User: What is the target?

Reply: A STAS domain-containing protein from Planobispora rosea, possibly just one domain of it.

User: Here is its sequence: MHRRTSPVRRFAVRSDLTAVVLDAAGVPFCDSVGLSALIGVLKQSQAAHKRLALSGVHGTLARLLALTGLAQAFEIHDDVQQAIQAIQAAGSGA

And the starting nanobody, numbered sequentially along its chain: DVQLQESGGGLVQAGGSLRLSCAASGSILSLLSVGWWRQAPGKEREFVARIVSGSYTQLADSVKGRFTISIDSAENTLALQMNRLKPEDTAVYYCFALLDGQYWGQGTQVTVSS

Folding the sequences together gives this model.
């Protein structure tokens, strides 16, 4: 049985689970399969009306997002704390 | 394919306001991202504002507090409200959408006179 573990940390920011932060700080390498999986998560979040934020984007993931132009599809923050703050501010400000 | 058509550009004095609109051929809420970019003469196209997944808005630092981006889902349009315009905002403004690729409108000229 082949099992994969992802270094991406997931943070559910709101109690109603309408917002999630995916922390990529531990992900220095990403290939086309990994990018396709990320786009799948984005599309699923959009269909469910859930907010998805990325943090800690670097390395080959950052390069792939820039080369493909797909960075524009994502809410990206420098770190998890900034992503959480951005999500919490939107929830209070409505 | 997504077709985008901008409107609302023109000539305005510094301190004035303009509202840009972008009509999309398909459901705007089905797009991964929609936004506005601009290109001034002799410069590269630069980011202005975007809405990701219909809910997260981001504005470039140079326009924060002056510009507002919104979607009118009933009219299926993207809008950019531009207030307190400066001569440095002079550019061609492009509507942008991301779905299975990048889609751009033809652009609308905004000219801010001093």
């Amino acid at each position: 049985m082949h099992r994969r573990t992802s270094p991406v940390r997931r943070f559910a920011v709101r109690s109603d689970l309408t917002a999630v932060v995916l922390d990529a700080a531990g992900v220095p390498f990403c290939d086309s399969v990994g990018l396709s999986a990320l786009i799948g998560v984005l599309k699923q979040s959009q269909a469910a009306h859930k907010r998805l934020a990325l943090s800690g984007v670097h390395g080959t993931l950052a390069r792939l997002l820039a080369l493909t132009g797909l960075a524009q599809a994502f809410e990206i923050h420098d770190d998890v704390q900034q992503a959480i703050q951005a999500i919490q501010a939107a929830g209070s400000g409505a | 394919d997504v077709q985008l058509q901008e409107s609302g550009g023109g000539l305005v004095q510094a301190g004035g306001s303009l509202r840009l609109s972008c009509a999309a051929s398909g459901s705007i809420l089905s797009l991964l991202s929609v936004g506005w970019w601009r290109q001034a003469p002799g410069k590269e196209r630069e980011f202005v504002a975007r809405i990701v997944s219909g809910s997260y808005t981001q504005l470039a630092d140079s326009v924060k507090g002056r510009f507002t981006i919104s979607i009118d889902s009933a009219e299926n349009t993207l809008a950019l409200q531009m207030n307190r315009l400066k001569p440095e905002d002079t550019a061609v403004y492009y509507c942008f959408a991301l779905l299975d690729g990048q889609y751009w409108g033809q652009g609308t000229q905004v000219t801010v006179s001093s």

Where does it sit?

Reply: Against the target's helical residues L42, K43, Q46 and L70 to A73, and the adjoining loop at F74 and E75. All structures and binding outcomes here are model predictions, not assay measurements. Each mutant is compared with the baseline, the best design so far.

User: Does L98H+Q102Y make the binder less sticky?

Reply: Yes, less sticky in the prediction. In CDR3, L98 rests against target L70, Q72 and A73, while Q102 grazes target G69. The mutant has no reliable pose; polar histidine may suit that partly greasy patch poorly.

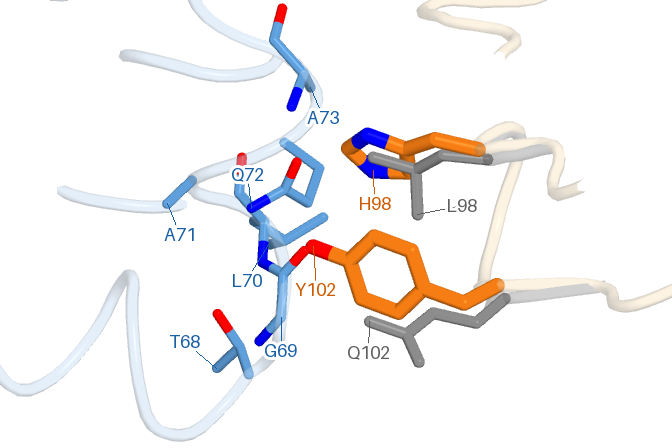
L98H+Q102Y overlaid on the baseline pose near target G69, L70 and Q72, with old side chains gray, new ones orange and target residues blue. Here and below, any dashes link polar atoms that lie close in one sampled model; the discussion ignores those that don't recur across predictions.

User: Does S33Q+V52F weaken or strengthen binding?

Reply: It weakens predicted binding. S33 in CDR1 hydrogen-bonds to the target's Q72 backbone, and V52 in CDR2 lies against target A73 and F74. Both replacements are larger, so crowding could explain why no dependable pose emerges.

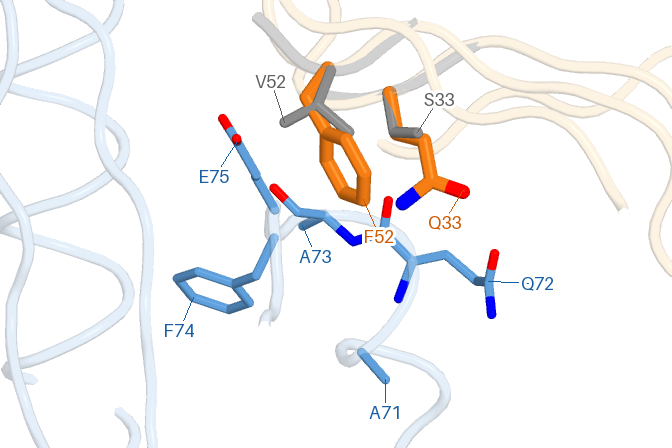
S33Q+V52F overlaid on the baseline pose near target Q72, A73 and F74.

User: Is L32F+R50Y a downgrade from the baseline?

Reply: Yes, a predicted downgrade, with placement uncertain. L32 in CDR1 contacts target L42, K43 and A73; R50 in CDR2 hydrogen-bonds to the target backbone at Q72 and F74. A rigid tyrosine probably cannot reproduce that bridge.

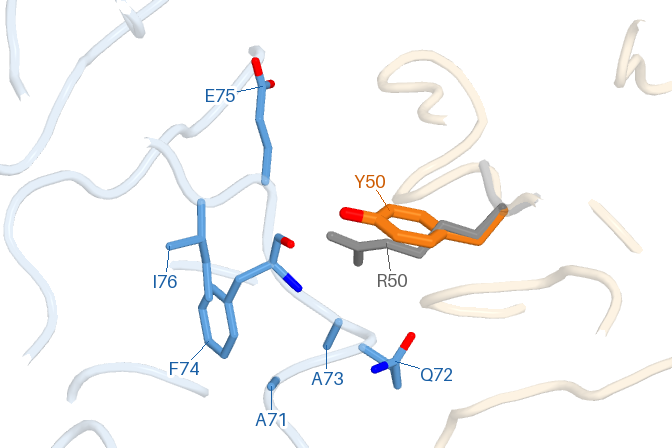
R50Y overlaid on the baseline pose near target Q72 and F74.

User: Claim: S30Y+R50W+L98F and the baseline bind about equally. True or false?

Reply: False; the mutant is predicted to bind worse. S30 in CDR1 only brushes target Q46, but R50 and L98 both meet target Q72. Bulky rings may not fit there, though no trustworthy pose shows it.

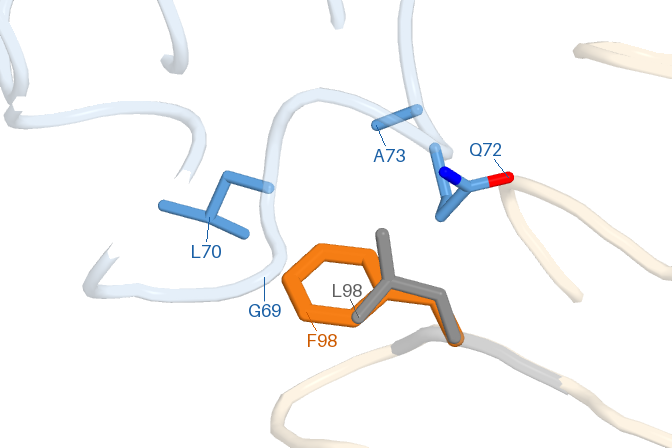
L98F overlaid on the baseline pose near target L70, Q72 and A73.

User: Is R50K+L98I harmful or helpful?

Reply: Helpful, the model suggests, and it becomes the baseline. K50 keeps arginine's backbone bonds and adds a hydrogen bond to target Q72's side chain, while I98 retains leucine's partners. Framework F47 now meets Q72, and L32 leaves target A73. Lysine's compact charged tip may suit this spot, but either change could be responsible.

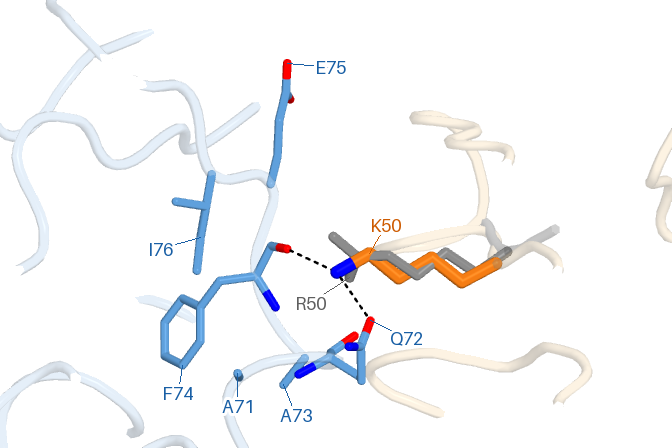
R50K beside target Q72 and F74.

User: With L29H+Y56R, does the binder become less sticky?

Reply: Yes, it is computed to be less sticky. In CDR2, Y56 lies against target E75 and H77, whereas R56 sits by target R51, where like charges probably repel. In CDR1, H29 and L31 lose the backbone hydrogen bonds to target Q46, although L32 gains one.

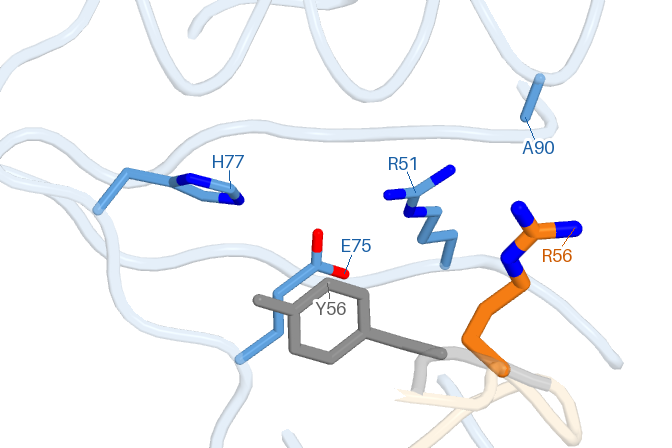
Y56R near target R51, E75 and H77.

User: Does S53I+I98P+L99I weaken or strengthen binding?

Reply: It sharply weakens modelled binding, leaving no convincing pose. S53 in CDR2 touches target Q46, and L99 in CDR3 skims target K43. Proline may distort the backbone that holds residue 98 against target L70, Q72 and A73.

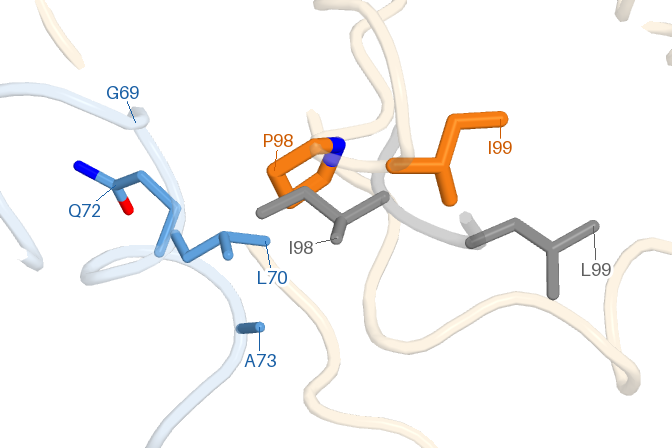
I98P+L99I near target L70, Q72 and A73.

User: Should I98L+Q102E count as a downgrade?

Reply: Yes, a large predicted downgrade, without a settled pose. Baseline Q102 hydrogen-bonds to the target's G69 backbone, and glutamate cannot donate such a bond. Leucine fitted at 98 in the starting design, so I suspect glutamate, without proof.

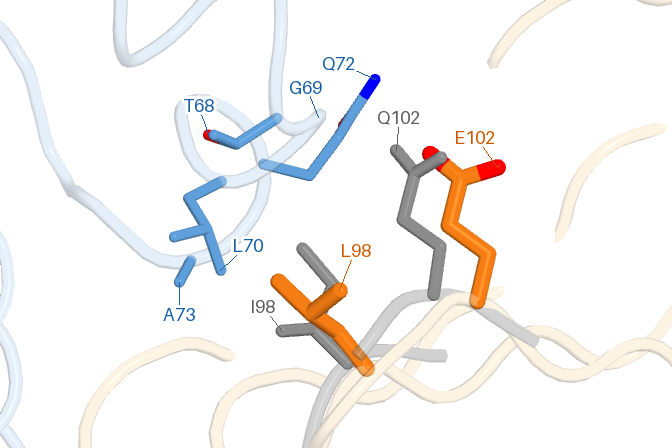
I98L+Q102E near target G69, L70 and Q72.

User: Claim: Y56I+G101I+Q102R binds about as well as the baseline. True or false?

Reply: False; it is predicted to bind better and becomes the baseline. I56 trades target H77 for R51 while keeping E75, which binder Q58 also reaches. In CDR3, I101 grazes target L70, which glycine did not steadily touch. R102 stays against target G69 without glutamine's hydrogen bond, and L29 loses its bond to target Q46. Added packing may outweigh those losses.

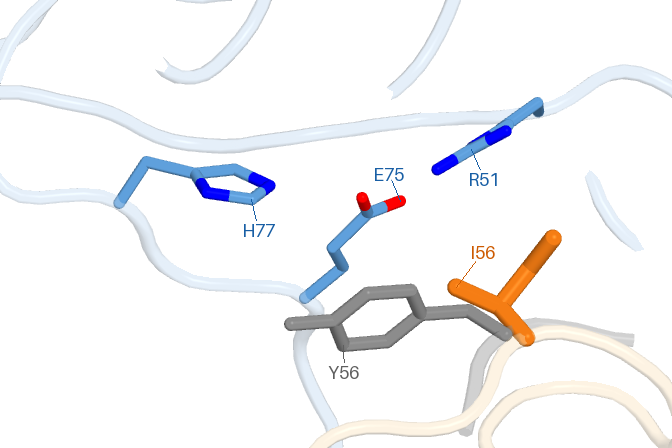
Y56I near target R51, E75 and H77.

User: Is V52S+G54A+I56Y harmful or helpful?

Reply: Helpful, by prediction, so these changes carry forward. In CDR2, A54 reaches target R51, giving a contact glycine lacked, and Y56 rests on target E75. S52 touches target A73 more lightly than valine did, while S53 gains a hydrogen bond to target Q46. The loop may sit better overall, although binder S33, W37 and Q58 lose some packing.

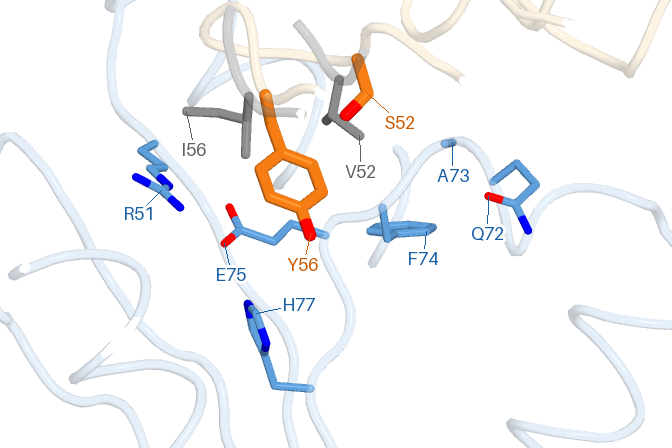
V52S+I56Y near target R51, A73 and E75.

User: Does S53R+Y56F+R102A make the binder less sticky?

Reply: Yes, far less sticky in the model, with no reliable pose. The changes replace S53, which bonds to target Q46, remove the hydroxyl from the ring on target E75, and shorten the side chain on target G69. Any could matter.

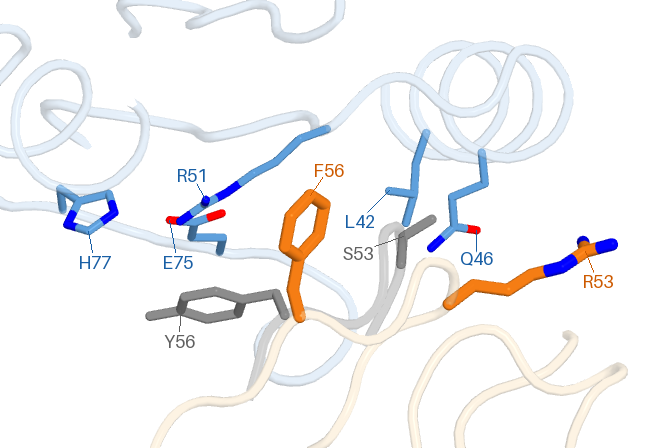
S53R+Y56F near target Q46, R51 and E75.

User: Does S30L+I101F+R102S weaken or strengthen binding?

Reply: It greatly weakens predicted binding, and placement becomes unclear. S30 and I101 only brush target Q46 and L70, respectively, so their contacts explain little. Serine may be too short to replace R102 against target G69.

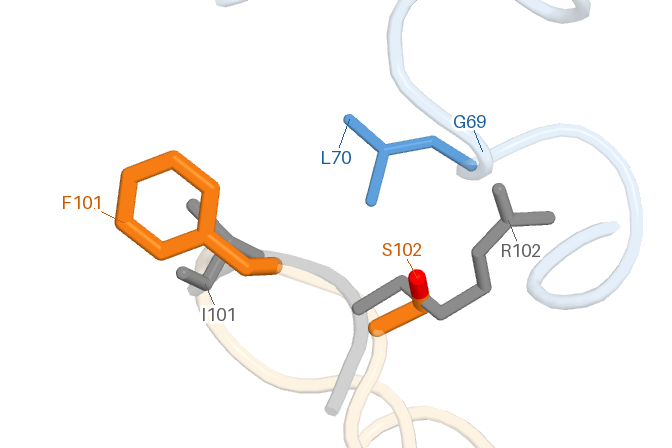
I101F+R102S near target G69 and L70.

User: Is S30M+S33Y+R102Y a downgrade?

Reply: Yes, a steep one in the prediction, lacking a dependable pose. Tyrosine probably cannot make S33's close hydrogen bond to the target's Q72 backbone. The changes beside target Q46 and G69 may contribute too.

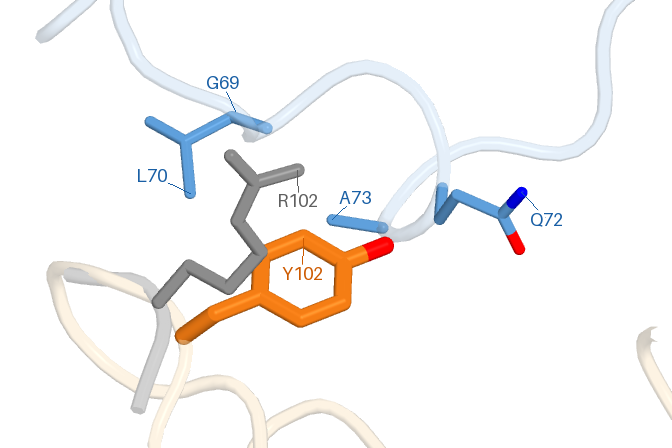
R102Y near target G69 and L70.

User: Claim: I98G+R102K and the baseline bind about equally. True or false?

Reply: False; the mutant is expected to bind much worse and has no firm pose. Glycine removes the side chain covering target L70, Q72 and A73, probably a bigger disruption than swapping one positive residue for another beside target G69.

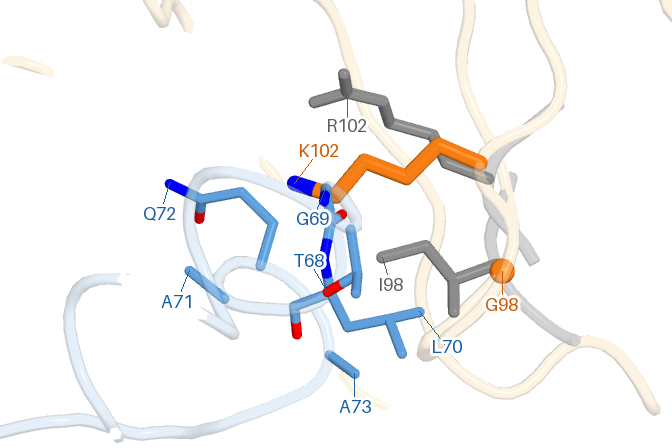
I98G+R102K overlaid on the baseline pose near target G69, L70, Q72 and A73.

User: Is S52P+Y56H+I98L harmful or helpful?

Reply: Very harmful, the model suggests. L98 keeps isoleucine's partners and P52 touches the target only lightly, but H56 leaves target E75 to hydrogen-bond with R51. The binder shifts: A54 gains contacts, while L31 loses target Q46 and L32 loses target L42 and K43. The new bonds apparently cannot replace that CDR1 grip.

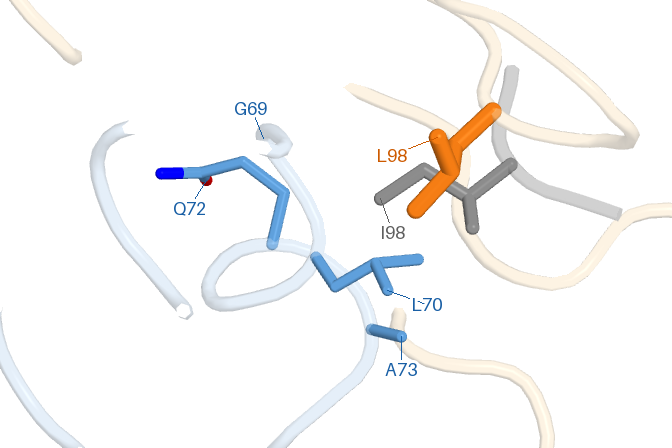
I98L beside target L70, Q72 and A73.

User: With A54G+Y56F+R102E, does the binder become less sticky?

Reply: Yes, much less sticky by prediction, with no credible pose. Glycine removes the methyl touching target R51, phenylalanine drops the hydroxyl from the ring on target E75, and glutamate reverses the charge beside target G69. Their effects cannot be separated.

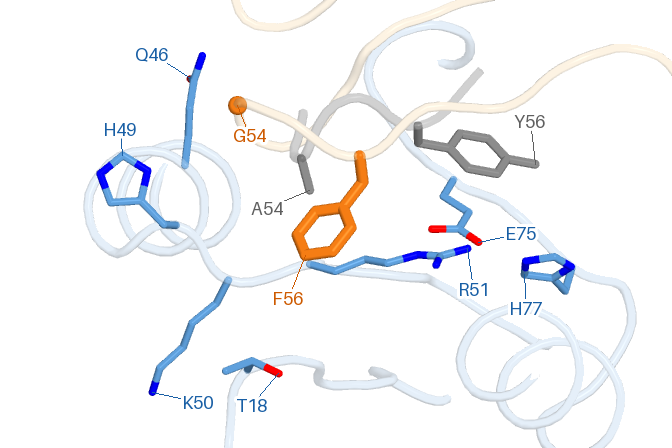
A54G+Y56F near target R51 and E75.

User: Does L32Q+Y56S+F96L weaken or strengthen binding?

Reply: It weakens computed binding severely, and the pose is unresolved. L32 turns polar against target L42 and K43, while Y56 and CDR3's F96 lose the rings that contact target E75 and Q72, respectively. Reduced packing is a plausible cause.

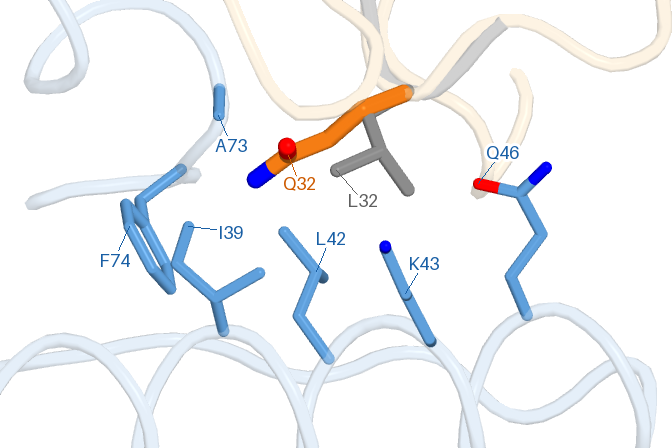
L32Q overlaid on the baseline pose near target L42 and K43.

User: Should L31F+S52H+Y56H count as a downgrade?

Reply: Yes, a large predicted downgrade. F31 keeps the backbone bond to target Q46. H52 moves from serine's light touch on target Q72 and A73 to E75, and H56 swaps E75 for target R51. Framework W37 even regains target Q72, so the contacts do not readily explain the drop.

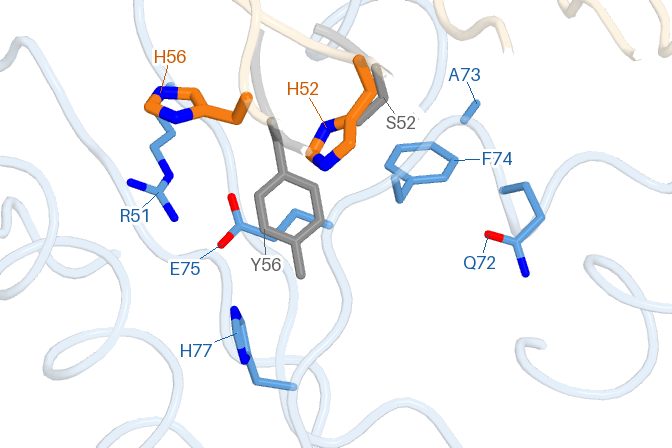
S52H+Y56H near target R51, A73 and E75.

User: Which design is best overall?

Reply: The one carrying R50K+V52S+G54A+L98I+G101I+Q102R. It is predicted to bind far better than the start, with a confidently modelled interface.

Its sequence is: DVQLQESGGGLVQAGGSLRLSCAASGSILSLLSVGWWRQAPGKEREFVAKISSASYTQLADSVKGRFTISIDSAENTLALQMNRLKPEDTAVYYCFAILDIRYWGQGTQVTVSS

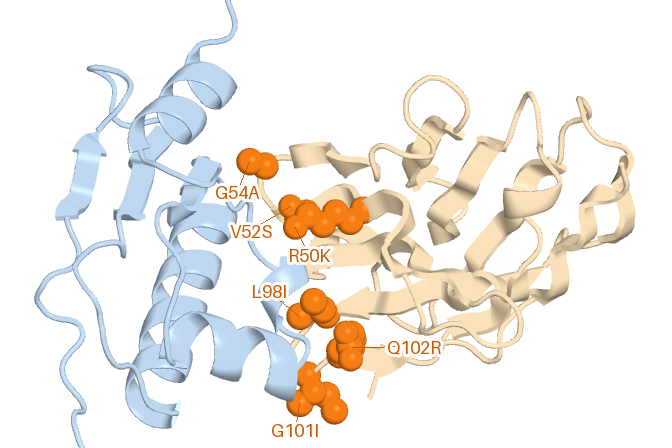
The final complex, with the target pale blue, the binder pale orange and side chains that differ from the start as orange spheres.

User: What does this target want from a binder?

Reply: The predictions favor surrounding target Q72. Binder S33, small and polar, bonds to its backbone; K50, flexible and positive, bonds to its side chain and to the Q72 and F74 backbone. Aromatic F47 and F96 pack against it, and aliphatic I98 also covers target L70 and A73.

Around that core, they favor hydrophobic L32 on target L42 and K43, hydrogen bonds from S53 and the L31 backbone to target Q46, small residues at 52 and 54, Y56 on target E75, and R102 against target G69.

They disfavor bulky residues at binder positions 33 and 52, rings at 50, glycine, proline or rings at 98, glutamate at 102, and arginine at 56 facing target R51. Every mutant combines changes, so these single-position preferences remain inferences.